Designing a nanobody against Vacuolar protein sorting-associated protein 29

The target is Vacuolar protein sorting-associated protein 29 from Parabasalia: MLILVIGDLHIPSRSYSIPAVFKESLSTGKIHQILCTGNLCTRSEIEMLRKFCSDVQIVRGEFDEDDVTECEQLSVTVGSFKIGLVSSYTLIPSNDKARLAAKARELDADILAFGGGHQAGMYQKDGKLYINPGSATGAFCAENPEPRPSFILINIQGNSAITYIYTLEADGTMKVDKDVFQKEGEDE

The starting nanobody, numbered sequentially like the target: EVQLVESGGGLVQPGGSLRLSCAASGVTGEILAMGWFRQAPGKGREFVATHVFNSDGDRTNYADSVKGRFTISRDNAGNSVYLQMNSLRAEDTAVYYCLFIILGGRGGGLPEDYWGQGTQVTVSS

Backbone model:
Amino acid sequence: MLILVIGDLHIPSRSYSIPAVFKESLSTGKIHQILCTGNLCTRSEIEMLRKFCSDVQIVRGEFDEDDVTECEQLSVTVGSFKIGLVSSYTLIPSNDKARLAAKARELDADILAFGGGHQAGMYQKDGKLYINPGSATGAFCAENPEPRPSFILINIQGNSAITYIYTLEADGTMKVDKDVFQKEGEDE
Amino acid sequence: EVQLVESGGGLVQPGGSLRLSCAASGVTGEILAMGWFRQAPGKGREFVATHVFNSDGDRTNYADSVKGRFTISRDNAGNSVYLQMNSLRAEDTAVYYCLFIILGGRGGGLPEDYWGQGTQVTVSS
């Protein structure tokens, strides 16, 4: 099952669309669910995401219009994994690892997705996976003034998750970074 | 059409060894990862080992239950994956499936999973 994690579009204030190559890649009907980390920033962008998959779960970004969502955290269950989604602006200091760990515990999440900083990345800590999809449009921000467009896919297979970071490089090539996450605590 | 051919399963006594092989043919896209999963009767499919190709270096991962006993490897061409299973235990009894994850061949494609048919490994005295 493929899960799309995407966010920080900042349309229309900072960008007009996600890259055409992303639209082509994501329009195959293979996406099971979309988890959006926010900053779309309008309802029109929700409808654009629904072209990739009808199941779109969204947490609010700081710059989202009021009619996008009020949700600041949620979780979904996919296979044996519980995936949390949290609004990055609620984390002070910005994307602090201790605060993210506290949120993952509160949500009882195996995987926690969050936005902000416009830098795609993933790390594992204390048996949990933390992922940031970066900016799908490559929108600038103070922490990363020249981000590359990116998104994350999660392929859930039994008790493992294979995570892919797609990044559109400046030369137009698509870079795909990969890692495997195993769920801890499988003794029961 | 991608085709996976598995071999090397069989019956072995506890403490014994087996080597599984899986060869891919018909690959037209970039291989992103290759690996092994297993399924015991009445249980879900369980991760065993992977080899992941990354721009900053390849990575291998193992389930905790097999670390130190099993070794994943591949040929230099990258079309075959192997699992060396040492110090086998009764709980290793399962059908073992190879997995290839291949980037779809049409510009910016999504990862696609290709599974073998499975090979039975039975550890019994």

All structures and binding outcomes here are computed, and none has been measured.

Does P111I reduce the binder's predicted affinity? Yes, greatly. Pro111, in CDR3, nestles against the target's Leu153, Tyr164 and Tyr166, whereas the isoleucine mutant cannot be placed reliably. Both residues are hydrophobic, so proline's compact ring or its restraint on the loop may be what matters.

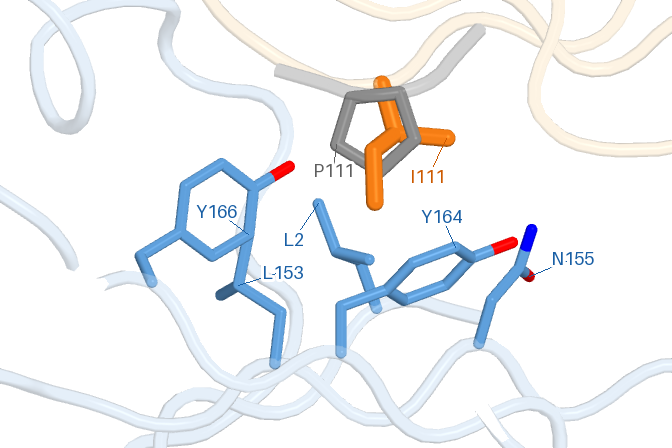
P111I near target Leu153, Tyr164 and Tyr166, with the old side chain gray, the new one orange and target residues blue. Here and below, any dashes link polar atoms that lie close in one sampled model; a bond that most other predictions lack is treated as absent in the text.

If a mutant with L99Y and P111L were built, would it beat the baseline, still the starting design? Probably not; it is predicted to fall far short. In CDR3, Leu99 only grazes target Ile162, while Pro111 is well embedded. No dependable binding geometry emerges, and the two replacements cannot be judged separately.

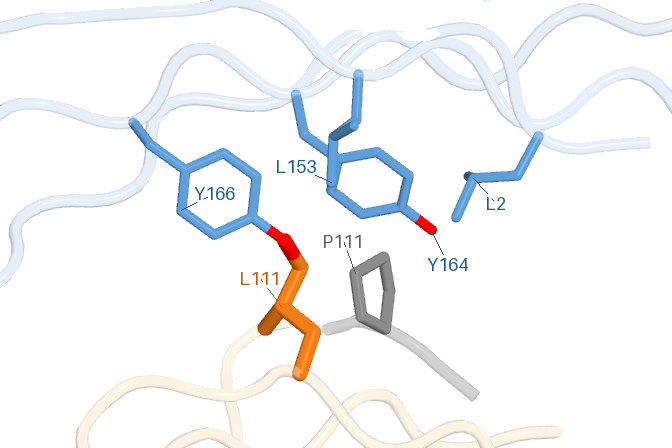
P111L beside target Leu2, Leu153, Tyr164 and Tyr166.

Is L103Y likely to gain or lose affinity? It is predicted to lose a great deal. Leu103 of CDR3 rests against target Tyr166, and with tyrosine in its place the model finds no convincing complex. A rigid aromatic ring may crowd this spot.

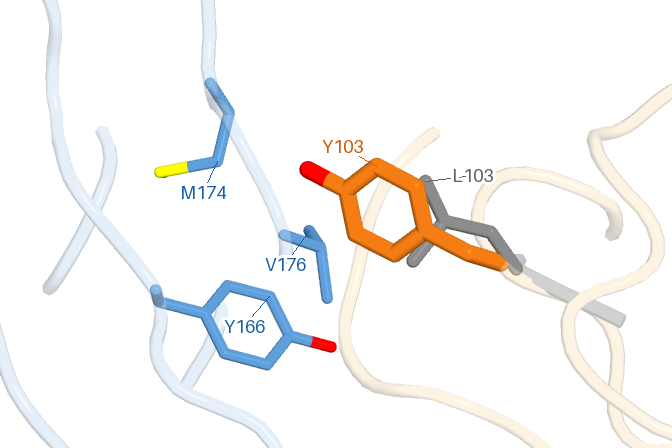
L103Y with target Tyr166, Met174 and Val176.

Does G107T weaken predicted binding? No, it leaves it about as it is. Gly107 in CDR3 brushes target Val21, and threonine brushes target Ser25 instead. Neither contributes much contact, and the baseline stays.

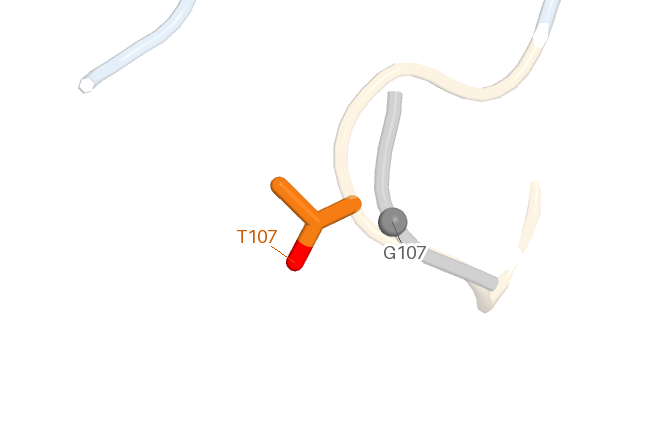
G107T, with no target residue near enough to draw.

Would an L110F mutant outdo the baseline? Probably not; its modelled binding is weaker. Leu110 of CDR3 lies against target Leu2 and Ser25. Phenylalanine keeps Leu2 and reaches Thr28 and Leu153, but the binder loses Gly109's backbone hydrogen bond to target Tyr166 and Asn54's packing against target Lys178. The larger ring may shift the loop.

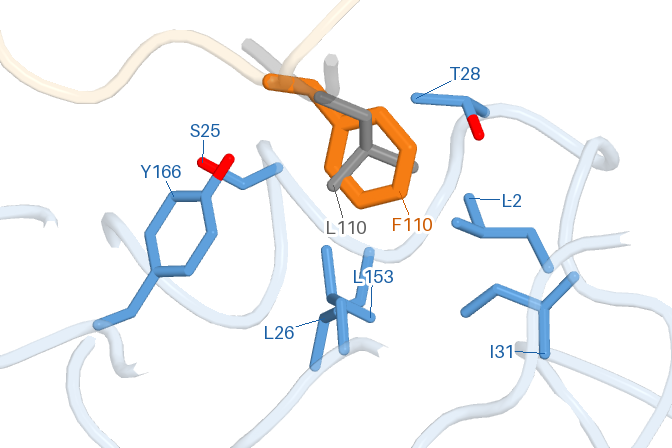
L110F among target Leu2, Ser25, Thr28 and Leu153.

Should L103S gain or lose affinity? It is expected to gain, and it becomes the baseline. Serine gives up leucine's contact with target Tyr166 and makes no lasting one of its own. Nearby, the binder's Leu110 gains target Leu153, and its Pro111 trades Tyr166 for Leu2. Removing bulk beside Tyr166 may let CDR3 settle better.

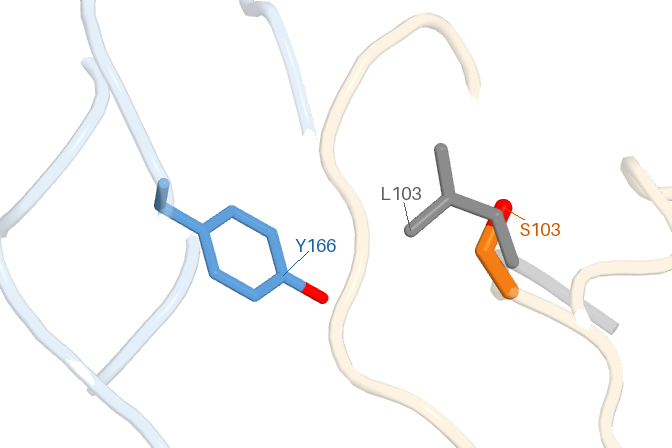
L103S next to target Tyr166.

Does E112D lower the computed affinity? No, it stays about level. Glu112 in CDR3 forms a salt bridge with target Lys30, which the shorter aspartate hardly reaches. Elsewhere, binder Ile101 gains contact with target Tyr164, and binder Asp56 nears the like-charged target Asp177. The bridge seems dispensable, though glutamate is retained.

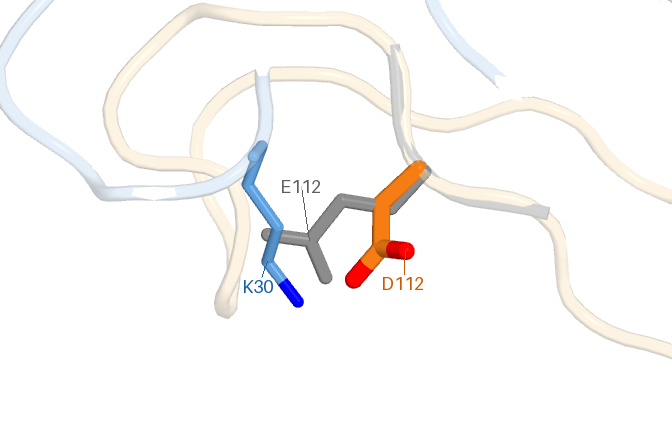
E112D and target Lys30.

Built with F53W, would the binder surpass the baseline? Most likely, yes, by prediction, and the replacement is kept. Either residue at this CDR2 position hydrogen-bonds to target Lys178 through its backbone. The gains lie elsewhere: binder Thr50 meets target Val180, Asn54 meets target Asp177, and Arg59 forms a salt bridge with target Asp179, although binder Phe47 loses its backbone bond to target Asn159. Tryptophan may help indirectly, by positioning CDR2.

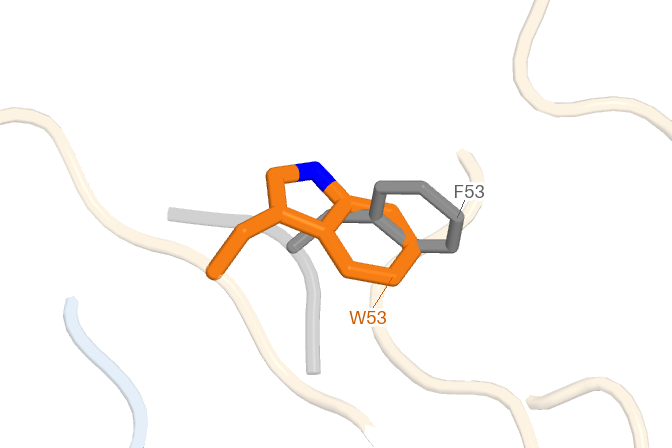
F53W, with no target residue within drawing range.

Is V52E likely to raise or lower affinity? The prediction is that it lowers it. Val52 of CDR2 touches target Lys178 and Val180, while glutamate keeps only Lys178, without a salt bridge. Binder Ser55 gains a hydrogen bond to target Asp177, but binder Leu32 leaves target Tyr164. A charge probably suits this partly hydrophobic spot poorly.

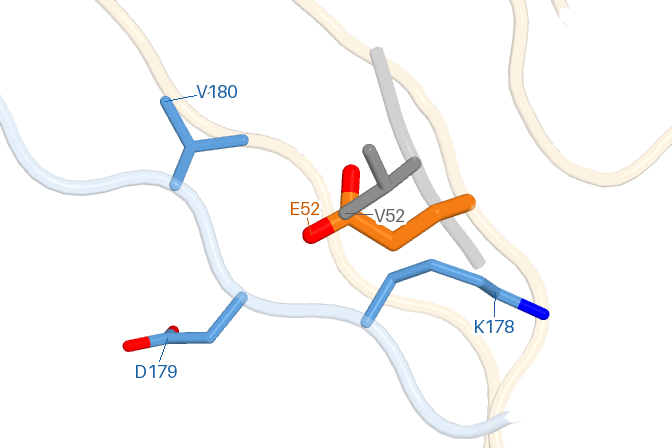
V52E facing target Lys178, Asp179 and Val180.

Do S55R and S103R together reduce predicted affinity? No, they raise it, and both enter the baseline. Position 55 in CDR2 makes no persistent contact before or after. Arg103, unlike serine, reaches the target, hydrogen-bonding to the backbone of Met174 and lying along Val176. Binder Thr50 also gains target Ile162, while binder Leu110 loses target Leu153. Arginine's flexible chain plausibly finds a useful site beyond target Tyr166, but neither replacement is tested alone.

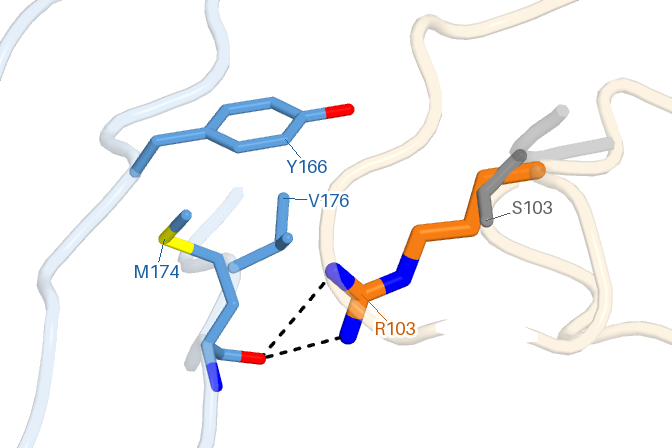
S103R with target Tyr166, Met174 and Val176.

Would a P111H mutant bind better than the baseline? Probably not; it is computed to fall short. Histidine keeps proline's three target partners, adds Leu2 and hydrogen-bonds to Tyr166. However, binder Gly109 loses its backbone bond to that tyrosine, and binder Leu110 moves from target Leu2 to Leu153. The added contacts apparently do not make up for a disturbed loop.

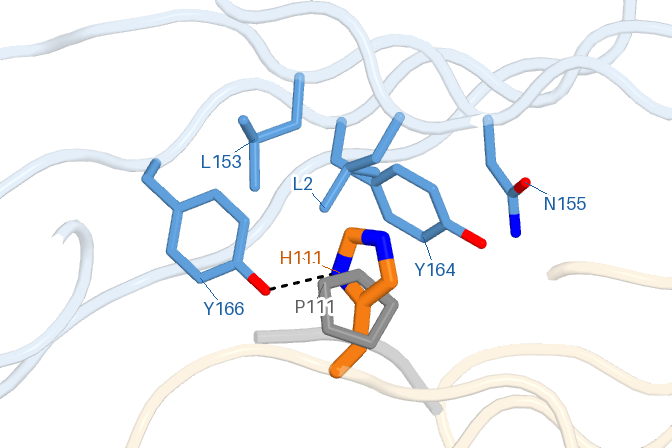
P111H among target Leu2, Leu153, Tyr164 and Tyr166.

With N54Y and P111V, is affinity likely to rise or fall? It is predicted to fall sharply. Asn54 in CDR2 contacts target Asp177 and Lys178 and hydrogen-bonds to the latter's backbone, while Pro111 occupies its hydrophobic patch. The mutant's position on the target is too uncertain to interpret. Either replacement could be responsible, although every mutant lacking Pro111 has fared worse.

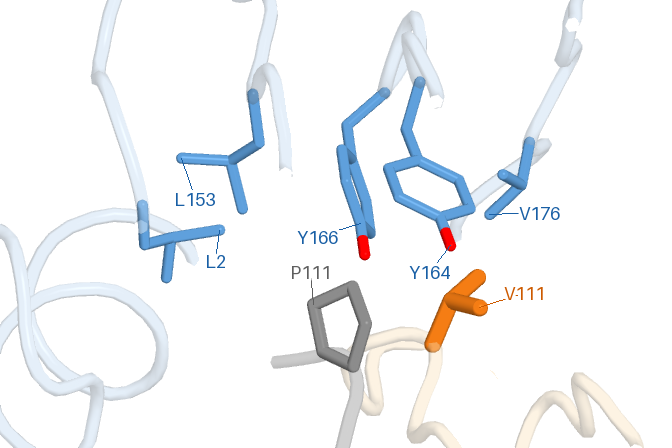
P111V near target Leu153, Tyr164 and Tyr166.

Does combining R103Y with G109K cost predicted affinity? Yes, heavily. Tyr103 leans on target Tyr166, abandoning arginine's contacts with Met174 and Val176. Lys109 in CDR3 loses glycine's backbone bond to target Tyr166 and only skims that residue and Ser25. The result echoes L103Y, but lysine may share the blame.

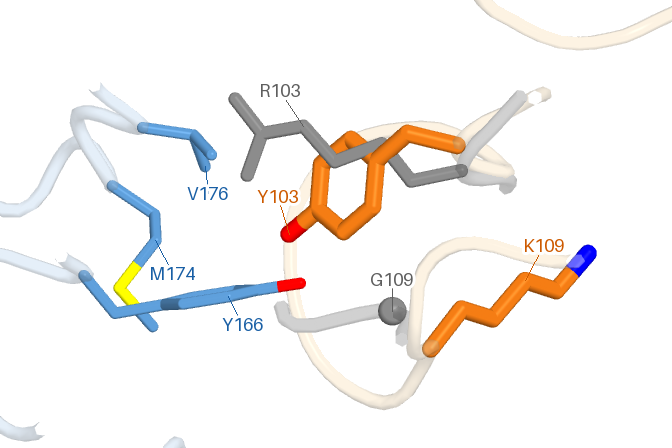
R103Y and G109K with target Tyr166, Met174 and Val176.

Would G109R come out ahead of the baseline? Probably not; the two are about even in the model, so glycine stays. Arginine preserves the backbone bond to target Tyr166, touches Val21, Ser25 and Met174, and forms a salt bridge with Glu24. There is evidently room for a long side chain, but the contacts do not explain why it brings no gain.

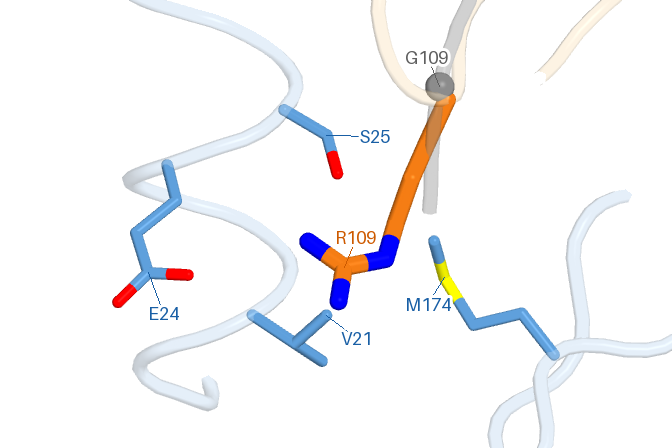
G109R with target Val21, Glu24, Ser25 and Met174.

Is I101Q expected to gain or lose affinity? Likely neither; it probably holds. Ile101 in CDR3 lightly touches target Asn155, Ile162 and Tyr164, whereas glutamine hydrogen-bonds to Asn155 and Tyr164. Binder Leu110 regains target Leu153, and binder Asn54 loses target Asp177. The new bonds may only repay the cost of taking an amide out of water, and isoleucine remains.

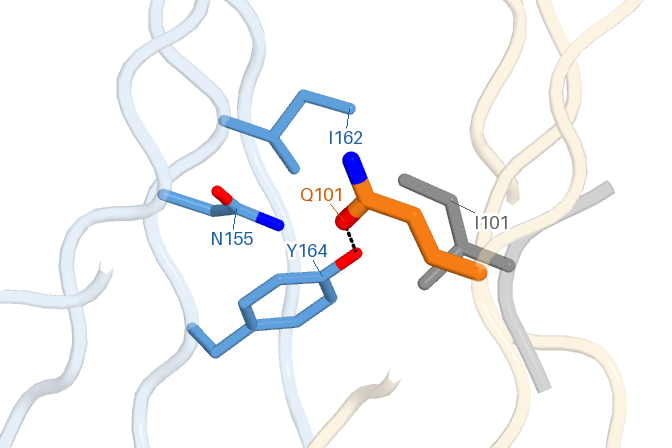
I101Q beside target Asn155, Ile162 and Tyr164.

The best design carries F53W, S55R and L103R, the last reached by way of serine. It has a confidently modelled interface and is predicted to bind far better than the start: EVQLVESGGGLVQPGGSLRLSCAASGVTGEILAMGWFRQAPGKGREFVATHVWNRDGDRTNYADSVKGRFTISRDNAGNSVYLQMNSLRAEDTAVYYCLFIIRGGRGGGLPEDYWGQGTQVTVSS

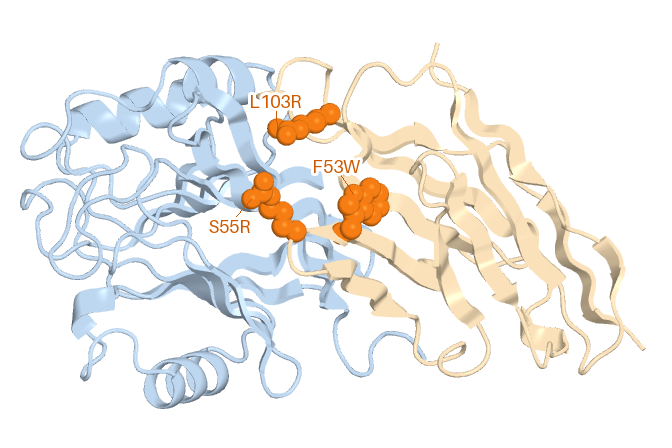
The final complex, with the target pale blue, the binder pale orange and side chains that differ from the start as orange spheres.

For this target, the predictions favor a CDR3 that holds Leu110 and Pro111 against the target's Leu2, Leu153, Tyr164 and Tyr166, with the backbone bond from binder position 109 to Tyr166 intact. At binder position 103 they favor small serine over leucine, and arginine reaching target Met174 and Val176 does better still when paired with binder Arg55. In CDR2 they favor hydrophobic Val52, aromatic Trp53 and hydrogen-bonding Asn54 along the target strand from Asp177 to Val180. Binder positions 101, 107, 109 and 112 tolerate some variation without benefit. The changes to avoid in the binder are replacing Pro111, or introducing tyrosine at 103, phenylalanine at 110 or glutamate at 52.